A nanobody against a bacterial YlxP-like protein

The surface this nanobody covers lies at the C-terminal end of its target, a bacterial YlxP-like protein: the last beta strand, the loop leading into it and one side of the preceding helix. All structures and binding effects here come from modelling, and none is an experimental finding.

Target: MKNNTCIIGSLVFEIEIPDAFSLKEKRRVLNSLKTKIKNKFNVSISEIGEKDIWNRSVLAVVTVSDSRNFVDEILQKVVNFFENFAYINILSIREEIL

Starting binder: QVQLQESGGGLVQAGSSLRLACAATGSVFRIDSMGWYRQAPGKQRGMVAIISSDGSTDYADSVKGRFTISRDNAKNTVYLQMNSLKPEDTATYYCHAKVENEDDGVLIRDYYWGQGTQVTVSS

Modelled complex:
Amino acid sequence: MKNNTCIIGSLVFEIEIPDAFSLKEKRRVLNSLKTKIKNKFNVSISEIGEKDIWNRSVLAVVTVSDSRNFVDEILQKVVNFFENFAYINILSIREEIL
Amino acid sequence: QVQLQESGGGLVQAGSSLRLACAATGSVFRIDSMGWYRQAPGKQRGMVAIISSDGSTDYADSVKGRFTISRDNAKNTVYLQMNSLKPEDTATYYCHAKVENEDDGVLIRDYYWGQGTQVTVSS
């Protein structure tokens, strides 16, 4: 078996949901965001923090490819999608390619 | 870290002009872009205008030709000149700043927000 290239790209978003006043309202916004991301990009997305805070969330997005350029491109597109998603304010993004 | 303070909001009649200002303090040398977002009651917060450190600008379609963003680097202040105001421009206007940095291969983007200033445009 030849060497296999495995490039893993990750994003961790800290976000604010300013119009959510309950966990139910927060989950409605997050489910919409997750569904649109999964439909548009080949990525995995999950809430990894601030689950019990109705106006905050920490979301992780991960993708894998044999091409670093492809991973870079997908991560950039996901960031652009988050930046243009009207229901949230991004507080921080941490990006890493492994 | 960065702190942002908006000013210049108020109540005006349709067709009037207002000028918003946002002063940045703190680690201002690391700011990569600044700008304005707005949120009306029952609506989502949306981008209005962004000015990047290289001077390039971007505007929401609904404000093009009416609003102008500018920057005074000596004062670390951005301005939003709002002309031909419409009732639809009524919103809380928030100053926004983006700081990018890299730490040991991790790209970090931090976003800062002001407290907001109210603009109300009566018909």
């Amino acid at each position: 078996m030849k060497n296999n290239t495995c490039i893993i790209g990750s994003l961790v978003f800290e976000i604010e949901i300013p119009d959510a006043f309950s966990l139910k309202e927060k989950r409605r916004v997050l489910n919409s965001l997750k569904t649109k991301i999964k439909n548009k990009f080949n990525v995995s997305i999950s809430e990894i923090g601030e689950k019990d805070i109705w106006n905050r969330s920490v979301l992780a997005v991960v993708t894998v490819s044999d091409s670093r350029n492809f991973v870079d491109e997908i991560l950039q597109k996901v960031v652009n999608f988050f930046e243009n998603f009207a229901y949230i304010n991004i507080l921080s993004i941490r990006e890493e390619i492994l | 870290q960065v702190q942002l303070q908006e000013s210049g909001g108020g109540l005006v009649q349709a067709g009037s002009s207002l000028r918003l200002a946002c002063a940045a303090t703190g680690s201002v040398f690391r700011i990569d872009s600044m700008g304005w977002y707005r949120q009306a009651p029952g609506k989502q917060r949306g981008m209005v205008a962004i000015i990047s450190s290289d001077g390039s600008t971007d505007y929401a379609d609904s404000v093009k030709g009416r609003f102008t963003i500018s920057r005074d680097n000596a004062k670390n202040t951005v301005y939003l000149q709002m002309n031909s105001l419409k009732p639809e421009d009524t919103a809380t206007y928030y100053c926004h700043a983006k700081v990018e940095n890299e730490d040991d291969g991790v790209l970090i983007r931090d976003y800062y927000w002001g407290q907001g200033t109210q603009v109300t445009v009566s018909s």

Residues are numbered sequentially along each chain, without an antibody numbering scheme. At the start, the binder's CDR3 loop runs alongside the target's strand, with L107, R109 and Y111 making backbone hydrogen bonds to target E95, I93 and L91, respectively. Binder K98 forms a salt bridge with E83 on the helix, while framework residues Q44 and W113 rest against target A86/Y87 and N89. Each set of swaps is made in the binder and compared with the working design, the strongest predicted so far.

Design 1. The V106W/D110A variant is predicted to reduce affinity greatly. In CDR3, V106 lies against target R94 and E96, and D110 grazes L91 and S92. The variant has no reliable placement on the target. Tryptophan may be too bulky here, but its effect cannot be separated from losing the aspartate.

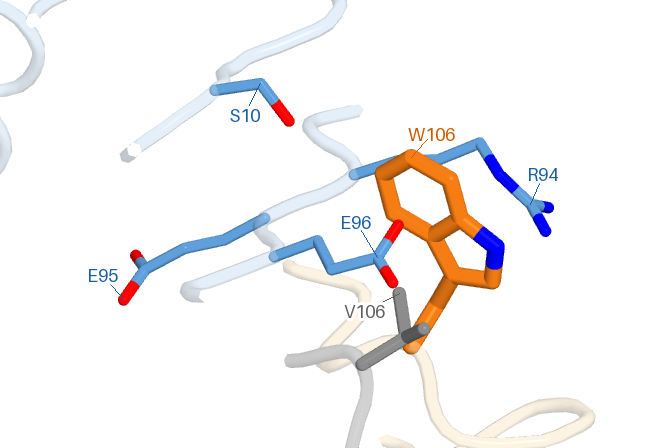
V106W near target S10, R94, E95 and E96, with the old side chain gray, the new one orange and target residues blue. These views use one predicted model apiece and draw its polar contacts as dashes; the description keeps to bonds found in a majority of the models.

Design 2. Applied to this binder, G105E/I108T is predicted to be detrimental to binding. The binder adopts a different pose, in which T108 keeps the isoleucine's contact with target R94 and adds a hydrogen bond to E96. Position 105 leaves target E95 and brushes R68, I97 and L98. An extra hydrogen bond does not guarantee a better interface.

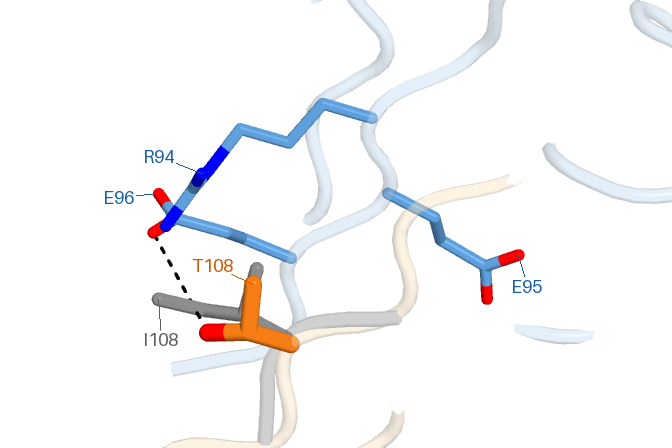
I108T with target R94, E95 and E96, the old binder laid onto the new pose.

Design 3. With K98Y in place, predicted binding falls sharply. The lysine in CDR3 pairs with target E83, whereas the tyrosine variant cannot be positioned with confidence. This lone swap suggests that the positive charge anchors the binder to the helix, although the ring's bulk could also do harm.

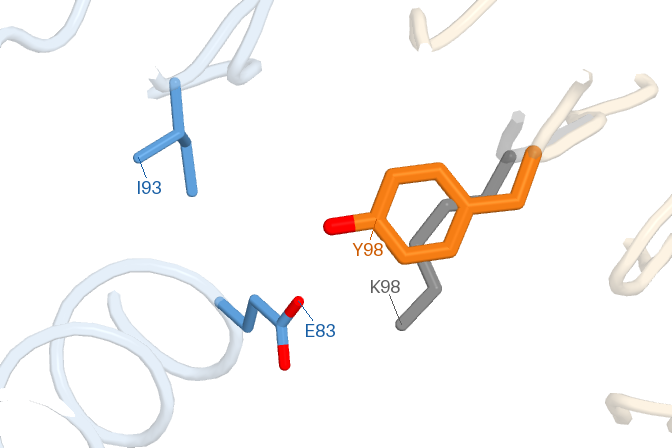
K98Y with target E83 and I93, the variant laid onto the earlier pose.

Design 4. L107Y is an affinity-reducing change in the model. Leucine sits against target E95 and bonds to its backbone. Tyrosine instead bonds to the backbone of I97 and leans on R68, in an altered pose. The pairing appears to have slipped two residues along the strand, so a side chain can influence which backbone bonds form.

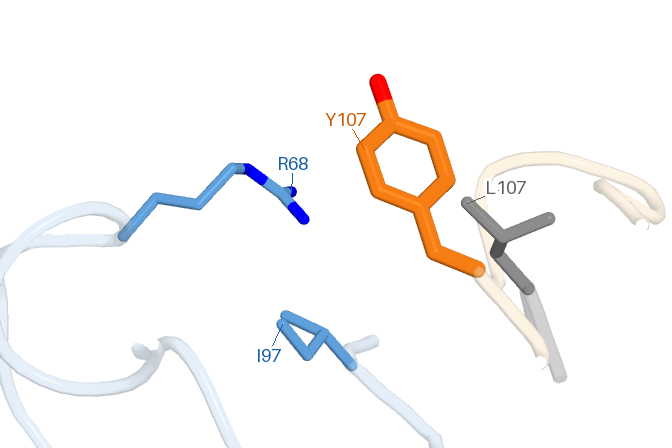
L107Y with target R68 and I97, the old binder laid onto the new pose.

Design 5. D32S is predicted to benefit binding. Neither residue at this CDR1 position makes steady contact with the target, so the contacts do not explain the gain. Removing a negative charge might help near an acidic patch, but that is conjecture. The working design now carries S32.

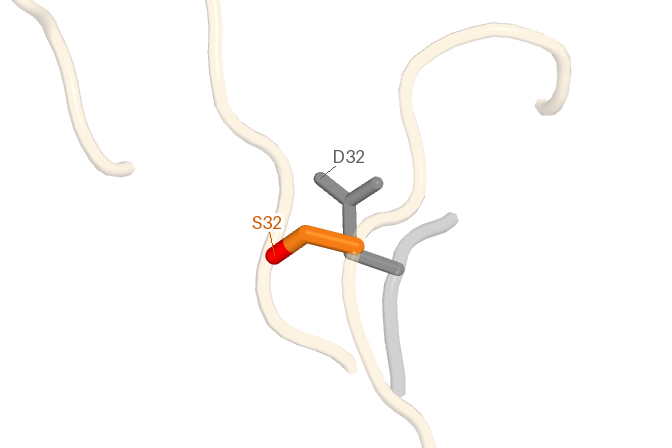
D32S, with no target residue close enough to be drawn.

Design 6. With K98N/G105P/L107T, predicted binding drops steeply. No dependable pose remains. Asparagine cannot reproduce the salt bridge to target E83, proline restricts a flexible backbone, and threonine offers less surface to E95 than leucine. Losing K98 fits design 3, though any of the three swaps could contribute.

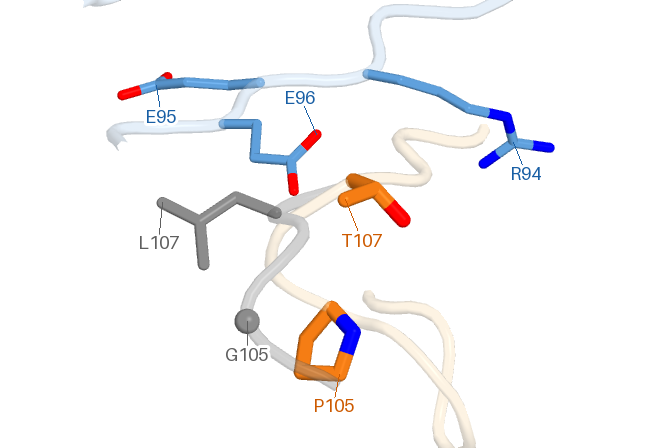
L107T and G105P with target R94, E95 and E96, the variant laid onto the earlier pose.

Design 7. The G105E/L107N/D110G/Y111F variant is expected to reduce affinity greatly. In the working design, Y111 hydrogen-bonds to target E83 and nestles among I90, L91 and I93. Phenylalanine keeps the ring but lacks the hydroxyl, while N107 puts a polar group where leucine meets E95. With four swaps and no trustworthy pose, the cause stays open.

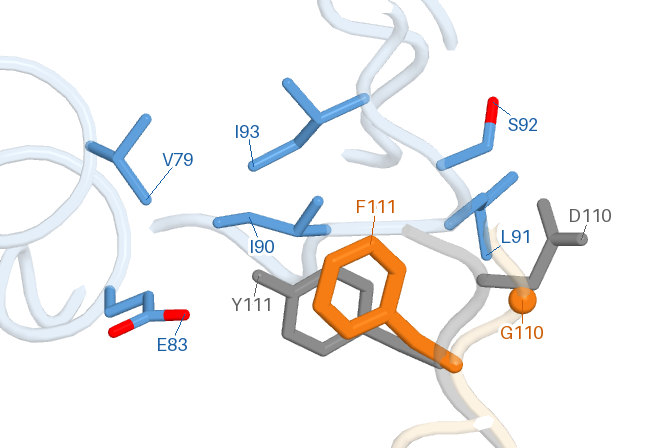
Y111F and D110G with target V79, E83, I90, L91, S92 and I93, the variant laid onto the earlier pose.

Design 8. L107F/D110E is predicted to be detrimental to binding. F107 retains the backbone bond to target E95 but loses the leucine's packing there. E110, like the aspartate, only skims L91 and S92. The lost packing may matter, but this pair does not show which swap is responsible.

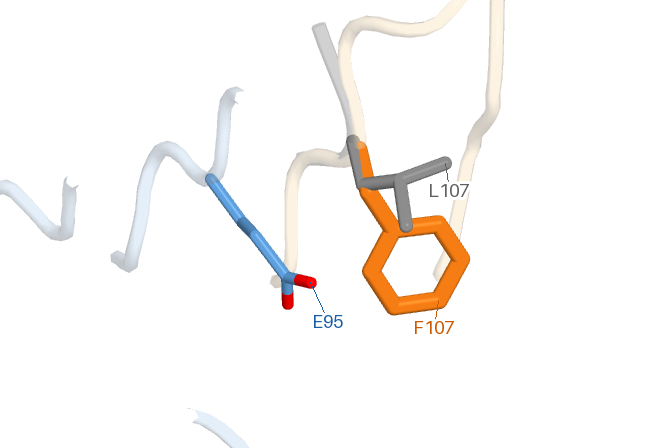
L107F beside target E95.

Design 9. With V106I in place, predicted binding stays about level. Isoleucine meets target R94 and E96 just as valine does, and binder W113 regains its starting contact with N89. The extra carbon seems tolerated without adding much, and the working design keeps valine.

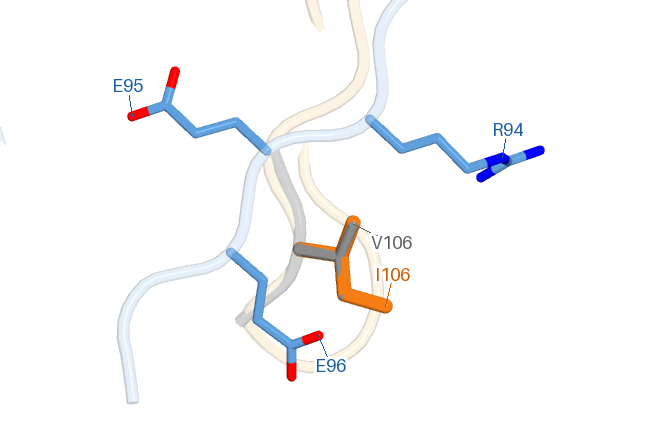
V106I with target R94, E95 and E96.

Design 10. The R30I/D103E/V106I/L107F variant is predicted to enhance affinity. I106 still lies against target R94 and E96, and this time F107 both bonds to E95 and packs against it, plausibly using the glutamate's nonpolar stem. Positions 30 in CDR1 and 103 in CDR3 have no lasting target contact before or after. V106I is neutral alone, and no other swap is isolated. All four enter the working design.

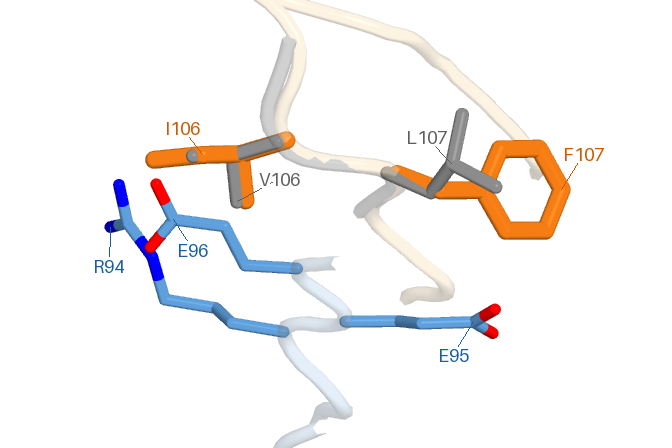
V106I and L107F with target R94, E95 and E96.

Design 11. G105S/I108Y/R109Y is predicted to be highly detrimental to binding. R109 forms a salt bridge with target E95, lies against V79 and I93, and bonds to the I93 backbone. G105 and I108 make only light contact. The variant finds no convincing pose. Losing the arginine is a plausible cause, though two other swaps accompany it.

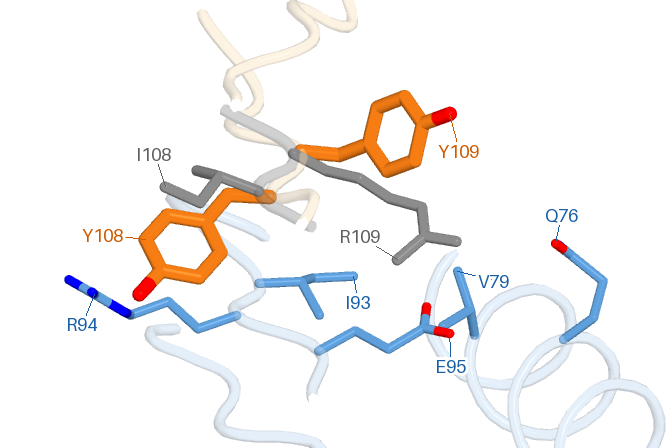
R109Y and I108Y with target Q76, V79, I93, R94 and E95, the variant laid onto the earlier pose.

Design 12. With G105N/Y111S, modelled binding falls sharply. Serine loses the tyrosine's hydrogen bond to target E83 and all its packing, and its backbone pairs with I93 instead of L91. N105 moves from E95 and E96 toward I97 and L98. The shifted pose suggests that tyrosine helps set the register, meaning which residues face each other across the strands.

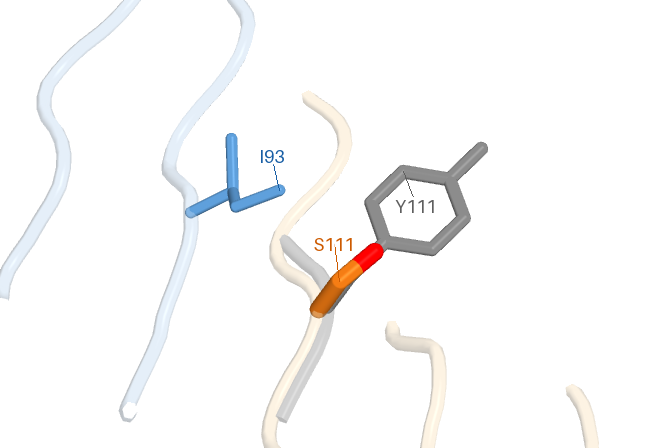
Y111S with target I93, the old binder laid onto the new pose.

Design 13. The D110E/Y111L variant greatly reduces predicted affinity. The pose shifts again, with L111 bonding to and resting against target I93, and E110 gaining a salt bridge to R94. That bridge does not compensate. As with serine, the link from position 111 to E83 is gone, so hydrophobicity alone seems insufficient here.

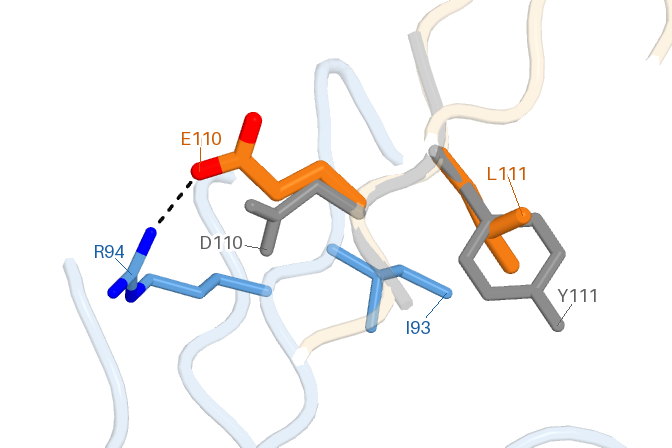
Y111L and D110E with target I93 and R94, the old binder laid onto the new pose.

Design 14. Applied alone, D110E is predicted to be detrimental to binding. Glutamate grazes target L91 and S92 as aspartate does, but neighbouring binder R109 loses contact with V79. The longer side chain may disturb the loop indirectly, and it may also account for some of the loss in design 8.

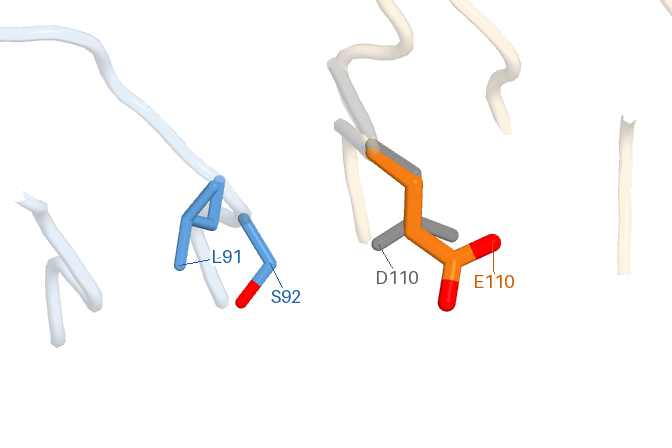
D110E with target L91 and S92.

Design 15. With G105I/F107W in place, predicted binding falls. I105 presses against target E96, which glycine only brushes, and W107 preserves both the backbone bond and the packing at E95. The contacts do not explain the decline. The loop may need glycine's flexibility, or tryptophan may be too large.

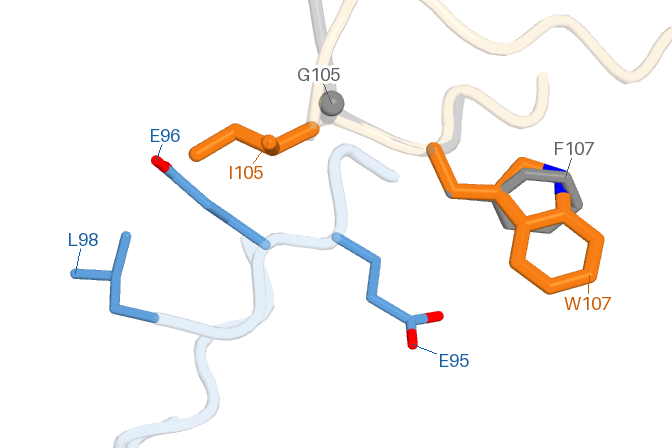
F107W and G105I with target E95, E96 and L98.

Design 16. I106Q/R109F is a strongly affinity-reducing change in the model. Glutamine replaces the nonpolar group against target R94 and E96, and phenylalanine cannot supply the arginine's salt bridge to E95. As in design 11, an aromatic residue at 109 comes with no credible pose, though again it is not the only swap.

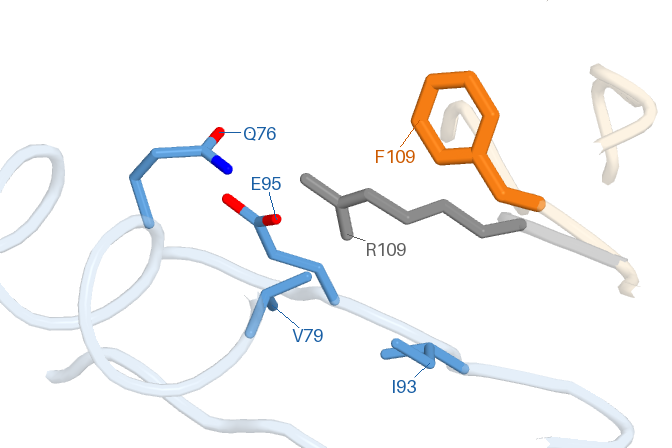
R109F with target Q76, V79, I93 and E95, the variant laid onto the earlier pose.

Design 17. V28T/N101Y/D110E is predicted to benefit binding. Positions 28 in CDR1 and 101 in CDR3 have no steady target contact, and E110 still only skims L91 and S92. Framework residue R45, however, gains a hydrogen bond to target N89. Since D110E alone is unfavorable, the gain probably depends on one or both of its companions, acting indirectly. All three join the working design.

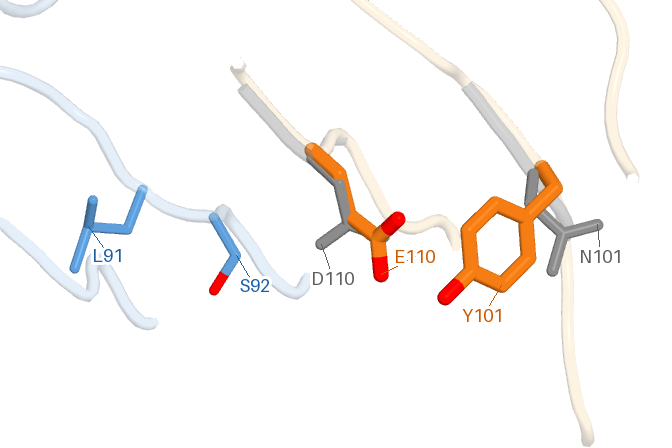
D110E and N101Y with target L91 and S92.

Design 18. With M34I/V99L in place, predicted binding rises. Neither position, in CDR1 and CDR3 respectively, contacts the target steadily before or after. Binder Y111 even loses its packing against target L91 while keeping the backbone bond. The contacts leave the gain unexplained, though altered packing within the nanobody might support CDR3. Both swaps are kept.

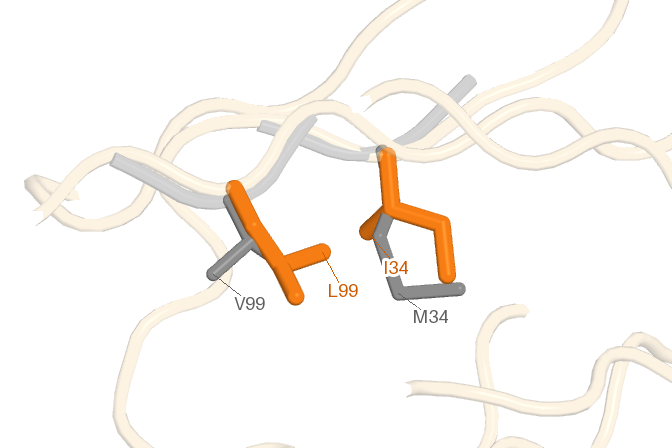
M34I and V99L, with no target residue close enough to be drawn.

Design 18 is the best overall, with a confidently modelled interface and far stronger predicted binding than the start. It carries V28T/R30I/D32S/M34I/V99L/N101Y/D103E/V106I/L107F/D110E.

Final binder: QVQLQESGGGLVQAGSSLRLACAATGSTFIISSIGWYRQAPGKQRGMVAIISSDGSTDYADSVKGRFTISRDNAKNTVYLQMNSLKPEDTATYYCHAKLEYEEDGIFIREYYWGQGTQVTVSS

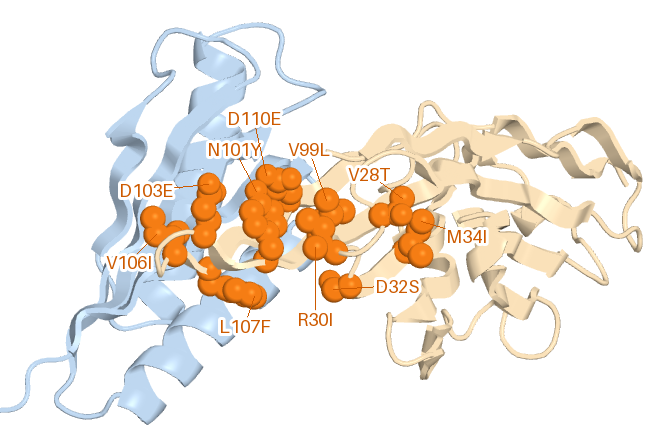
The whole final complex, with the target pale blue, the binder pale orange and side chains that differ from the start as orange spheres.

The predictions favor a binder whose CDR3 pairs in register with target L91, I93 and E95. They favor lysine at binder position 98 to meet E83, arginine at 109 to meet E95 and cover V79 and I93, and tyrosine at 111 to bond with E83 while covering I90 and I93. Only K98 is tested alone, so the case for the other two rests on combined swaps.

Around these anchors, the model prefers moderate nonpolar side chains: valine or isoleucine at 106 against target R94 and E96, leucine or phenylalanine at 107 against E95, and isoleucine at 108 against R94. Binder Q44 and R45 add hydrogen bonds to target Y87 and N89. Position 110 accepts glutamate in some contexts, and every predicted gain includes a swap outside the direct interface.

The predictions argue against removing the anchoring charges, replacing Y111, putting tyrosine at 107 or shifting the register, even in exchange for a new polar contact. G105 also seems worth keeping, since every design that replaces it fares worse, although always alongside other swaps.